# Nanobody substitutions against the phosphatase YihX

The target is the bacterial alpha-D-glucose-1-phosphate phosphatase YihX.

Target sequence: MTKLFVFDLGNVILPFEHRQIGAKLYERSRDRKGLTPQRIFDILFDMEKGLINPYEEGLMSSSEFFGGLKSRFELDMDIEAFKDIWNPIFREDRDVNKAILYLKERDYPLFLLSNTNELHFSYIIEKYPIVHVFDEWILSFEVGAKKPEERIFRTIFEKMDIPAGEVFYIDDIARYVEAAKGLGIDGMVFRDGKQLWDVVNKKVDRQATRARTLRSS

Starting nanobody, numbered sequentially along the chain: QVQLQESGGGLVQAGGSLRLSCTTSGFTFSFYSPSWFRQAPGEEREFVGAISIGLNTTDYADSVKGRFTISRDNAKNTFYLQMNSLKTEDTAVYYCAAGRGNRLRREESFAYWGQGTQVTVSS

Co-folded model of the target and the binder:
């Protein structure tokens, strides 16, 4: 029986698009030798070697991250101009928000578990009220570990004394859902808000029906 | 190392005003809800008020509503409790705290606490 719901942030609660960051930074570079919008994007976001990875793991501060990018790409900007490029990549999903509020209304504990960075999350908490509905924020740069590493998932149990089988994890990345299942955490690969609603509503209904049946027997 | 340090406590006449400050370090201030709690002698610690993160909304205990105001200064990593129209029943040790989540009236929601500052309201 599910007692805790754990949500990924990016492309679950907040769809995002970051492909234009490379182009926008390229337009602000003083040195263009061998540099293209795509090369800047790849240097930042490459899955294995991207500069984002140590930043999301908490290995550098936001000022160190920006300072490194400013030097490497010879950017003609301050950190505030950088934030205007870096931060506004998110939007809300109304159907997902409805599912979250439905669970909250029924007193389910809700955790956020996200591979993210300090600049993005500082922006998110100011812009998107839905994140304040959550009881805990498990953030990769605070933990010092990223999904699919076991350590970030184990943080759930540091925050709440709960059996793994009573936790339900929602993430759009199948490999991250599989990592959670390796710890006994049930989960779904998120596709859209209608799918999420159907799963959440069925779980709540089934648990309410089962509770009534046990009391009457 | 996380630190919260209260200041501004003292002795004040009933009907008077006092402003408490809480300076913080060792964590990302904007990720936490500032709050104040108080404990009178022989009583359990009780909620006074909190500011929710990012929504710029405040919540106060009924006993202080309209008389006390919480505010924050993110540039100084500091938050405040302005106490007006003080009553003798406001006498307590006042604690600042920082937490997050959505159950900000509960002590268990707060990871970080100050050492406390005494406020004494004389008649």
């Amino acid at each position: 029986m599910t007692k805790l719901f754990v949500f990924d942030l990016g492309n679950v609660i907040l769809p995002f698009e970051h492909r234009q960051i490379g182009a926008k930074l390229y337009e602000r570079s003083r040195d263009r030798k061998g540099l293209t919008p795509q090369r800047i994007f790849d240097i930042l976001f490459d899955m294995e070697k991207g500069l984002i990875n140590p930043y999301e793991e908490g290995l550098m501060s936001s000022s160190e991250f920006f300072g490194g990018l400013k030097s490497r790409f010879e950017l003609d900007m301050d950190i505030e101009a950088f934030k205007d490029i870096w931060n506004p990549i998110f939007r809300e999903d109304r159907d997902v928000n409805k599912a979250i509020l439905y669970l909250k209304e029924r007193d389910y504990p809700l955790f956020l578990l996200s591979n993210t960075n300090e600049l993005h999350f500082s922006y998110i908490i100011e812009k998107y009220p839905i994140v304040h509905v959550f009881d805990e924020w498990i953030l990769s740069f605070e933990v010092g570990a990223k999904k699919p590493e076991e350590r970030i998932f184990r943080t759930i149990f540091e925050k709440m004394d709960i059996p793994a089988g009573e936790v339900f994890y929602i993430d759009d990345i199948a490999r991250y859902v599989e990592a959670a299942k390796g710890l006994g955490i049930d989960g779904m690969v998120f596709r859209d808000g209608k799918q999420l609603w159907d799963v959440v509503n069925k779980k709540v209904d089934r648990q309410a029906t089962r509770a009534r049946t046990l009391r009457s027997s | 190392q996380v630190q919260l340090q209260e200041s501004g406590g003292g002795l004040v006449q009933a009907g008077g005003s006092l402003r408490l400050s809480c300076t913080t370090s060792g964590f990302t201030f904007s990720f936490y809800s500032p709050s104040w709690f108080r404990q009178a002698p022989g009583e359990e610690r009780e909620f006074v008020g909190a500011i929710s993160i990012g929504l710029n909304t405040t919540d106060y205990a009924d006993s202080v509503k309209g008389r006390f105001t919480i505010s924050r200064d993110n540039a100084k990593n500091t938050f405040y409790l302005q106490m007006n129209s003080l009553k003798t029943e406001d006498t307590a040790v006042y604690y600042c705290a920082a937490g997050r989540g959505n159950r900000l009236r509960r002590e268990e929601s707060f990871a970080y606490w100050g050492q406390g500052t005494q406020v004494t309201v004389s008649s």

All structures and binding changes here come from computational prediction, and none is measured.

## Gly54Thr and Asn102Asp

What happens when the nanobody takes Gly54Thr in CDR2 and Asn102Asp in CDR3? Predicted affinity decreases, so the start remains the running best. Gly54 only grazes target His132, while Asn102 hydrogen-bonds to target Lys104 and the Val133 backbone. The new design cannot be placed reliably. Aspartate lacks asparagine's side-chain hydrogen-bond donor, and threonine restricts a loop more than glycine does, so either could be responsible.

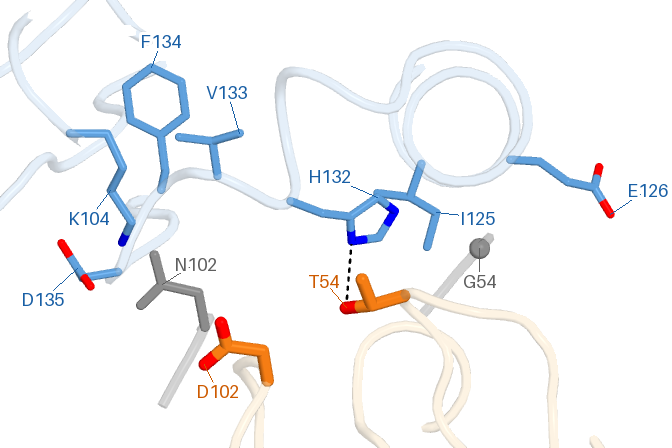
Gly54Thr and Asn102Asp near target Lys104, His132 and Val133, with old side chains gray, new ones orange and target residues blue. Throughout, dashed lines are the polar contacts of just the one model drawn; the discussion ignores those that don't recur across predictions.

## Asn102His

How does Asn102His fare on its own? Predicted affinity is about the same, and Asn102 stays. Histidine gives up the bond to target Lys104, but hydrogen-bonds to the target backbone at His132, Val133 and Phe134 and rests against Val133 through Asp135. The gains and the loss seem to cancel.

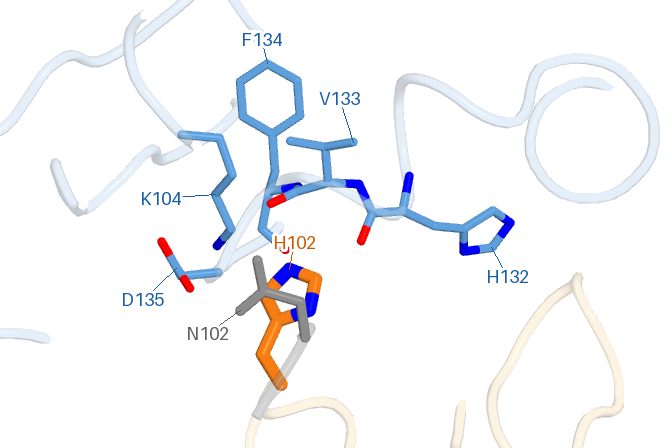
Asn102His beside target Lys104 and His132 through Asp135.

## Phe31Pro

What does Phe31Pro do in CDR1? It is computed to be strongly unfavorable and is dropped. Phe31 sits against a largely hydrophobic, helical patch formed by target Phe121, Ser122, Ile125 and Phe141. With proline, no dependable complex emerges. The substitution probably leaves that patch uncovered and may also distort the loop.

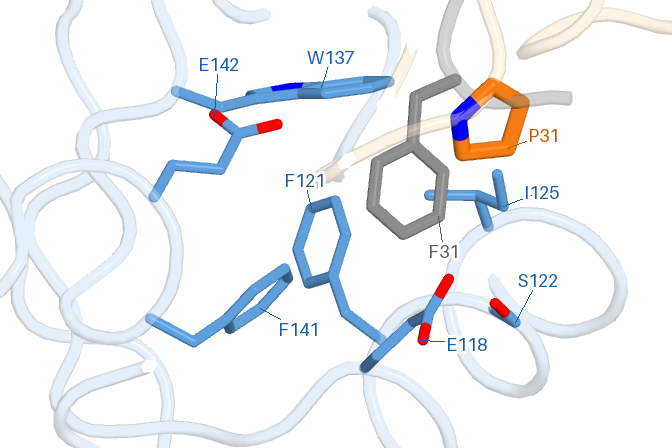
Phe31Pro, laid onto the earlier design's pose, with target Phe121, Ser122, Ile125 and Phe141.

## Thr28Ile

And Thr28Ile, in the same loop? Predicted affinity increases, making this the running best. Threonine only brushes target Glu118, whereas isoleucine lies against both Glu118 and Phe141. A larger, nonpolar side chain plausibly extends the hydrophobic contact around the binder's Phe31, outweighing the loss of Asn102's hydrogen bond to target Lys104.

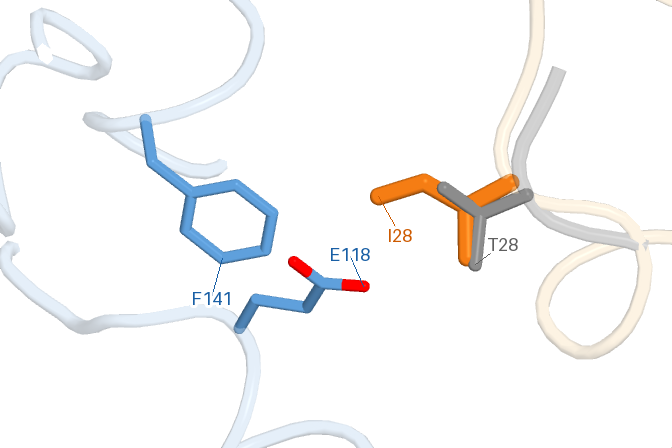
Thr28Ile with target Glu118 and Phe141.

## Phe31Ser and Arg100Asn

What follows from pairing Phe31Ser with Arg100Asn in CDR3? Predicted affinity is far lower, and neither is kept. In the running best, Phe31 covers its patch and also reaches target Leu139. Arg100 lies against target Trp137, hydrogen-bonds to its backbone and forms a salt bridge with Glu142. The new binding mode is uncertain, but short, neutral, polar side chains seem ill suited to either role.

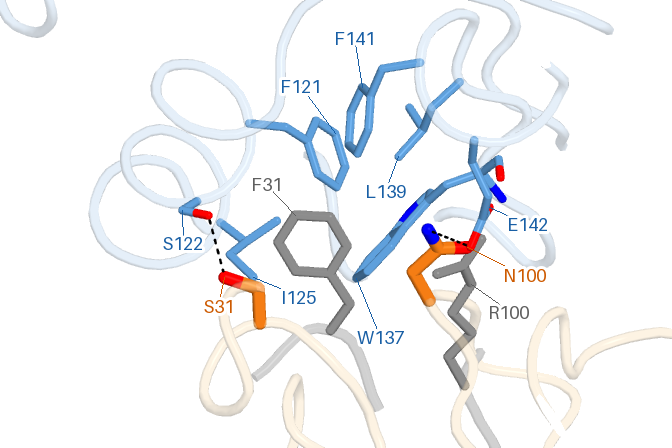
Phe31Ser and Arg100Asn with target Phe121, Trp137, Phe141 and Glu142.

## Phe31His and Arg103Lys

How about Phe31His with Arg103Lys, which retain a ring and a positive charge? The pair is computed to be unfavorable and is set aside. Beforehand, Phe31 occupies the hydrophobic patch and Arg103, in CDR3, forms a salt bridge with target Asp135. Afterward, the placement is too uncertain to read. Histidine's polarity or lysine's shorter reach could account for the decline.

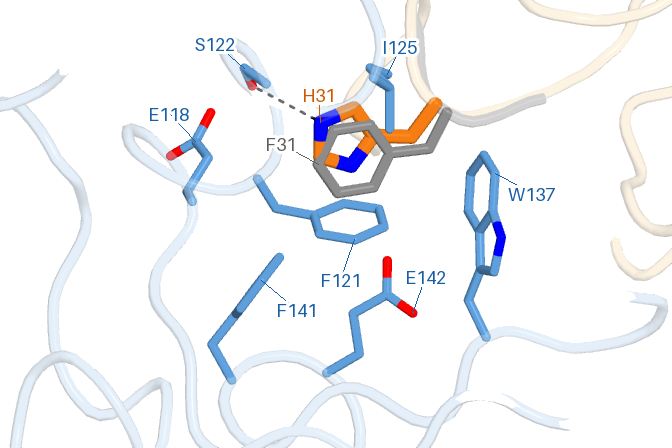
Phe31His among target Phe121, Ser122, Ile125 and Phe141.

## Ser30Leu and Ile53Ala

What if CDR1 gains bulk through Ser30Leu while CDR2 sheds it through Ile53Ala? Predicted affinity increases greatly, and this design becomes the running best. Ser30 scarcely reaches target Ile125, whereas Leu30 settles against Ser122. Ile53 contacts target His132 and Trp137, and alanine keeps only Trp137.

The surroundings adjust too. Binder Leu55 now meets target His132, Phe31 trades target Leu139 for Glu118, and Asn102 regains its bond to target Lys104, although Ile28 leaves Glu118. A smaller residue at 53 may let the loops seat better, but the credit belongs to the pair.

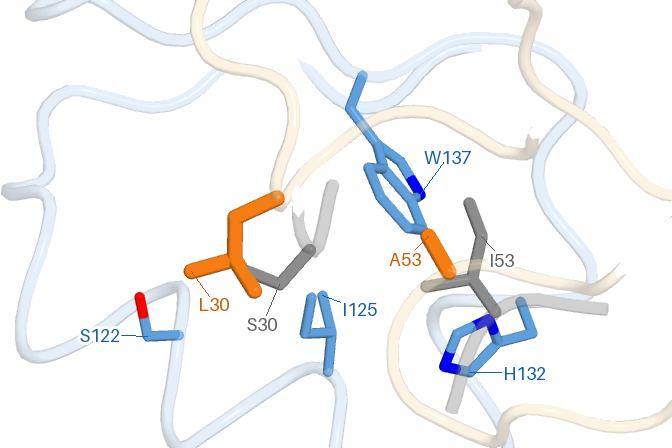
Ser30Leu and Ile53Ala with target Ser122, Ile125, His132 and Trp137.

## Phe31Leu and Leu55Tyr

Where do Phe31Leu and the CDR2 substitution Leu55Tyr lead? Predicted affinity is lower, so the running best stands. Leu31 retains target Phe121 and Phe141 but loses Glu118, Ser122 and Ile125. Tyr55 keeps target His132 and adds Pro129. Elsewhere, Ala53 parts from target Trp137, and Arg103 loses the salt bridge it now makes with target Asp107. This design alone cannot show which substitution is costly.

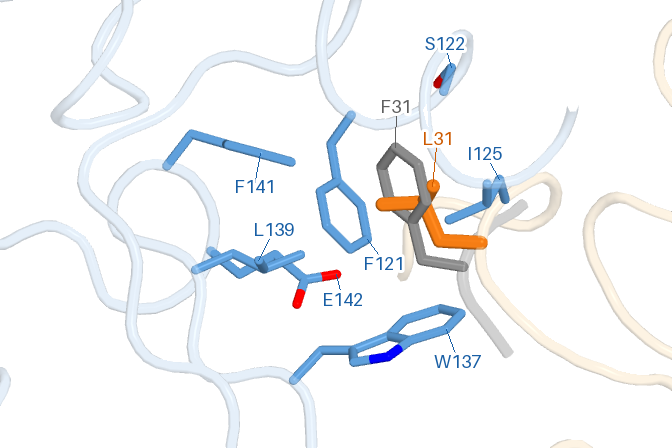
Phe31Leu with target Phe121, Ser122, Ile125 and Phe141.

## Leu30Arg and Leu55Gly

What comes of exchanging two leucines through Leu30Arg and Leu55Gly? Predicted affinity decreases sharply, and both leucines stay. Arg30 still lies against target Ser122, adding a hydrogen bond to it and a salt bridge to Glu118. Gly55, however, loses target His132 and finds no lasting partner. A looser CDR2, or the cost of stripping water from arginine, may outweigh the new polar contacts.

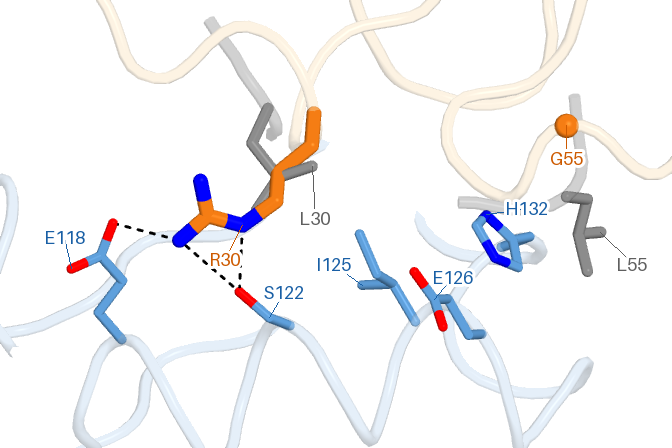
Leu30Arg and Leu55Gly with target Glu118, Ser122 and His132.

## Phe31Lys and Tyr32Ile

How does CDR1 respond to Phe31Lys with Tyr32Ile? The combination is computed to be highly unfavorable and is not carried forward. Tyr32 has only a glancing contact with target Glu142, while Phe31 spans the hydrophobic patch. The design has no trustworthy placement. A charge facing nonpolar residues is a likely problem, though losing the tyrosine may contribute.

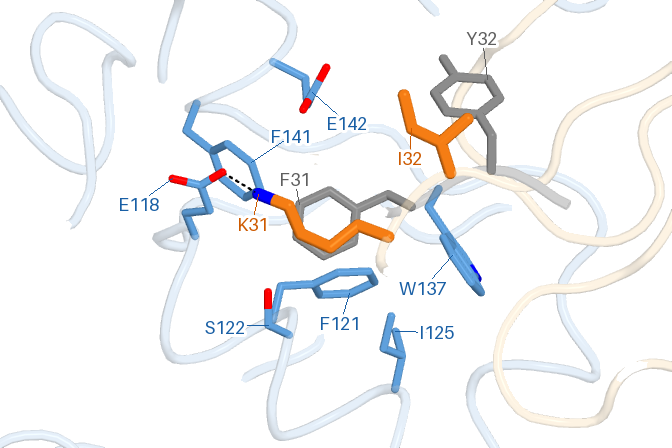
Phe31Lys and Tyr32Ile with target Phe121, Ile125, Phe141 and Glu142.

## Asn102Pro and Phe110Tyr

What do Asn102Pro and Phe110Tyr do in CDR3? Predicted affinity is higher, and both enter the running best. Proline replaces asparagine's hydrogen bonds to target Lys104 and Val133 with close packing against Val133 and Asp135. Its ring may hold CDR3 in a shape that suits this surface. Neither residue at 110 contacts the target steadily, but an indirect contribution remains possible.

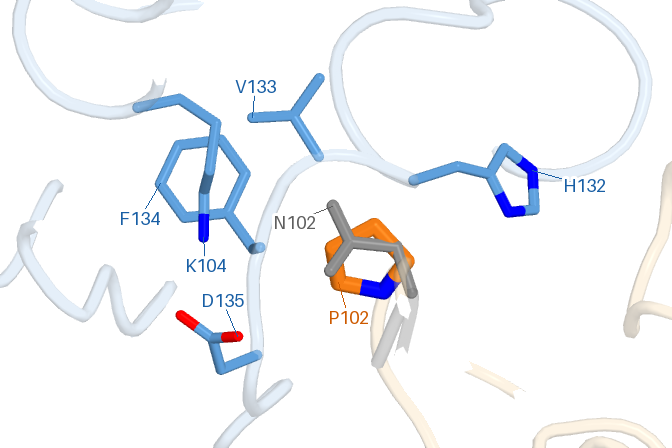
Asn102Pro with target Lys104, Val133 and Asp135.

## Phe31Leu

What does Phe31Leu do by itself? Predicted affinity is essentially unchanged, and Phe31 is retained. Leucine holds target Phe121, Ser122 and Phe141 while losing Glu118 and Ile125, and Arg103's bridge to target Asp107 disappears. Hydrophobic bulk thus seems to matter more than aromaticity here. This also casts suspicion on Leu55Tyr in the earlier pair, although the background has since changed.

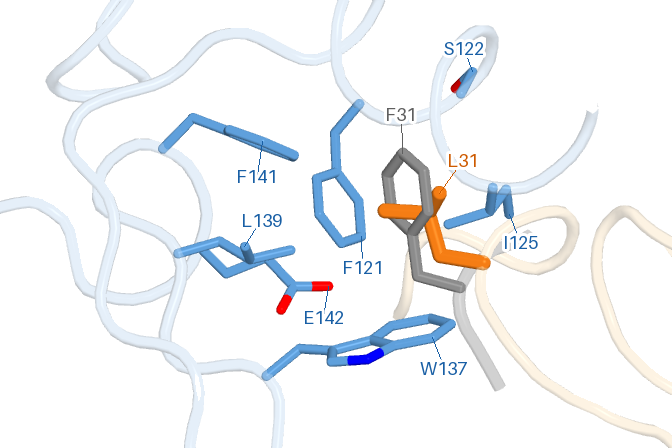
Phe31Leu among target Phe121, Ser122, Ile125 and Phe141.

## Ala53Val and Tyr112Met

What is the effect of Ala53Val together with Tyr112Met in CDR3? Predicted affinity decreases, and neither is adopted. Valine touches target Trp137 as alanine does, and position 112 has no stable target contact before or after. Binder Ile28, however, loses target Phe141. Extra bulk at 53 might shift the nanobody, but the local contacts do not explain the result.

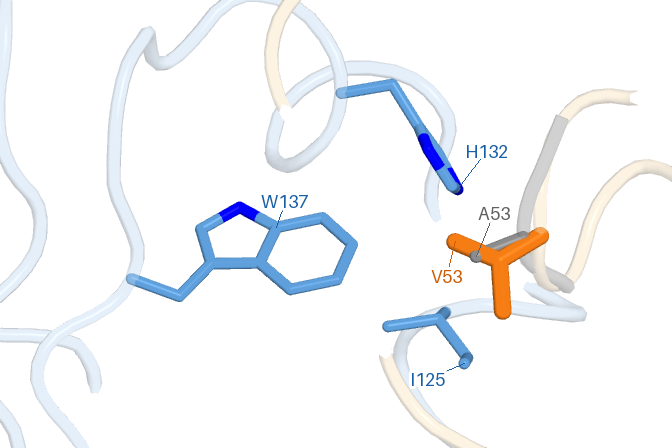
Ala53Val with target Ile125, His132 and Trp137.

## Ala53Val and Arg100Asn

And if Ala53Val comes with Arg100Asn instead? Predicted affinity is much lower, leaving the running best in place. Ala53 and Arg100 both meet target Trp137 beforehand, and the new complex cannot be modelled with confidence. Asparagine cannot reproduce the salt bridge to target Glu142. Both designs containing Arg100Asn fall steeply, which implicates it, though neither isolates it.

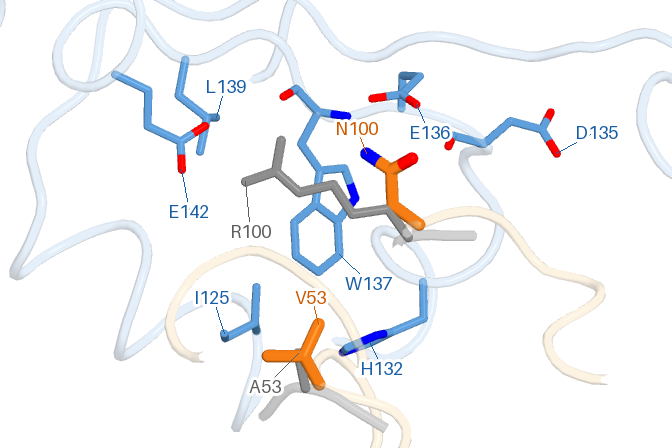
Ala53Val and Arg100Asn, laid onto the earlier design's pose, with target His132, Trp137 and Glu142.

## Ala53Lys and Arg103Lys

How do two lysines, Ala53Lys and Arg103Lys, compare with the running best? They are computed to be very unfavorable and are discarded. Lys53 still meets target Trp137, but binder Arg100 no longer lies against that residue. Lys103 loses arginine's bridge to target Asp107, and Pro102 leaves target Val133. CDR1 has both gains and losses. A long side chain at 53 may crowd Arg100, with the lost bridge perhaps adding to the cost.

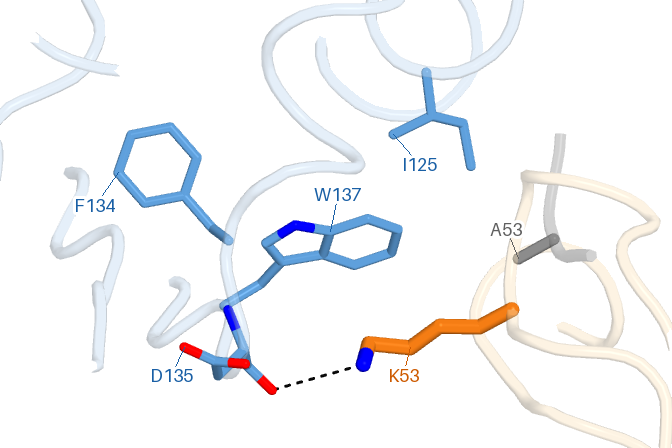
Ala53Lys with target Ile125, Phe134, Asp135 and Trp137.

## Ser52Arg and Leu55Thr

What happens when CDR2 takes Ser52Arg and Leu55Thr? Predicted affinity stays about level, so the running best is kept. Ser52 has no steady partner, but arginine reaches target His132, and the Ala53 backbone gains a hydrogen bond to it. Thr55 gives up leucine's hold on that histidine and only skims target Ile125 and Glu126. One way of engaging His132 appears to replace another.

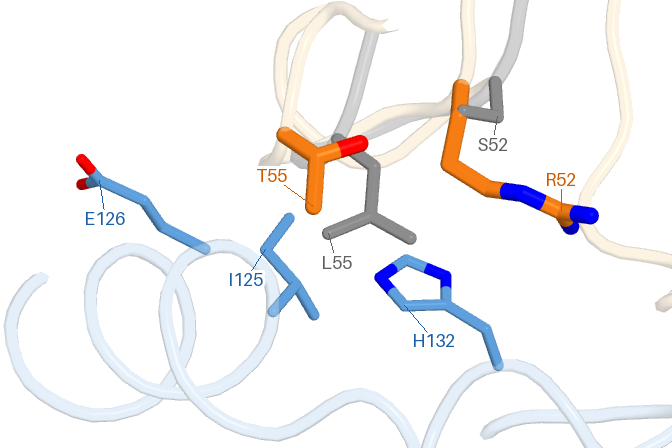
Ser52Arg and Leu55Thr with target Ile125, Glu126 and His132.

## Ile28Phe and Leu55Val

What about the nonpolar exchanges Ile28Phe and Leu55Val? They are computed to be roughly neutral and are not kept. Phe28 preserves isoleucine's contact with target Phe141 and adds Glu142. Where Leu55 rests on target His132, the shorter valine only brushes Ile125, Glu126 and His132. A small gain may offset a small loss, or neither may matter much.

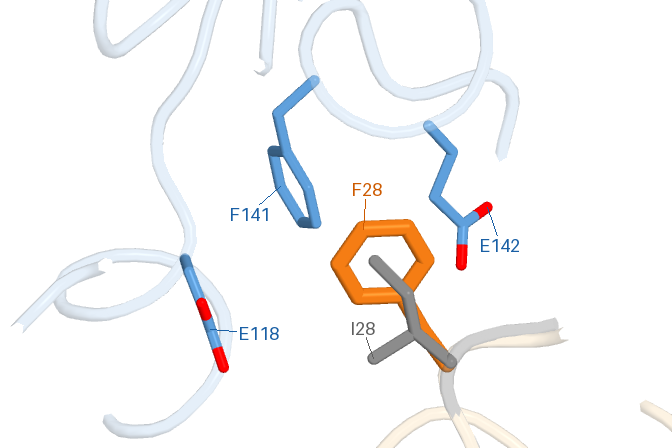
Ile28Phe with target Glu118, Phe141 and Glu142.

## The overall best design and what YihX wants

The best design carries Thr28Ile, Ser30Leu, Ile53Ala, Asn102Pro and Phe110Tyr. Its predicted affinity is far higher than the start's, and its interface is modelled with confidence.

Final sequence: QVQLQESGGGLVQAGGSLRLSCTTSGFIFLFYSPSWFRQAPGEEREFVGAISAGLNTTDYADSVKGRFTISRDNAKNTFYLQMNSLKTEDTAVYYCAAGRGPRLRREESYAYWGQGTQVTVSS

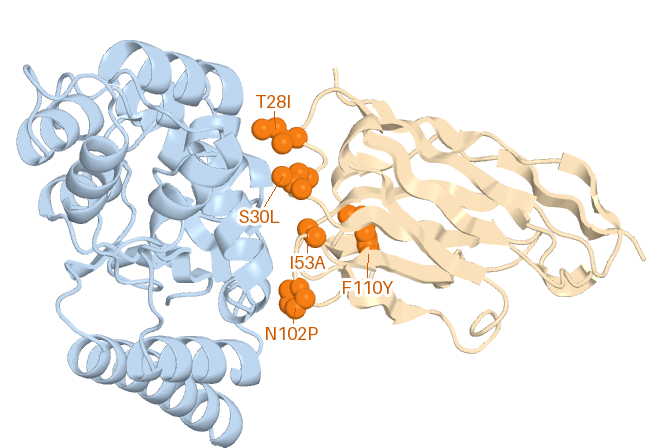
The whole final complex, with the target pale blue, the binder pale orange and side chains that differ from the start as orange spheres.

In CDR1, the predictions favor hydrophobic cover for the target's Phe121 and Phe141 patch: phenylalanine or leucine at binder position 31, supported by a sizable nonpolar residue at 28. Proline at 31 is strongly disfavored, and every pair placing serine, histidine or lysine there lowers predicted affinity. Leucine at 30 is favored jointly with alanine at 53.

In CDR2, they favor that small alanine beside target Trp137, plus contact with target His132 from Leu55 or, in one pairing, Arg52. Larger residues at 53, and glycine or tyrosine at 55, look best avoided, though that evidence comes from paired substitutions.

In CDR3, they favor Arg100 spanning target Trp137 and Glu142, and Pro102, tested alongside Tyr110, against target Val133 and Asp135. Arginine appears safer than lysine at 103, although its bridge to target Asp107 can be lost at little predicted cost. Added hydrogen bonds or salt bridges do not reliably raise predicted affinity when existing contacts are given up in exchange.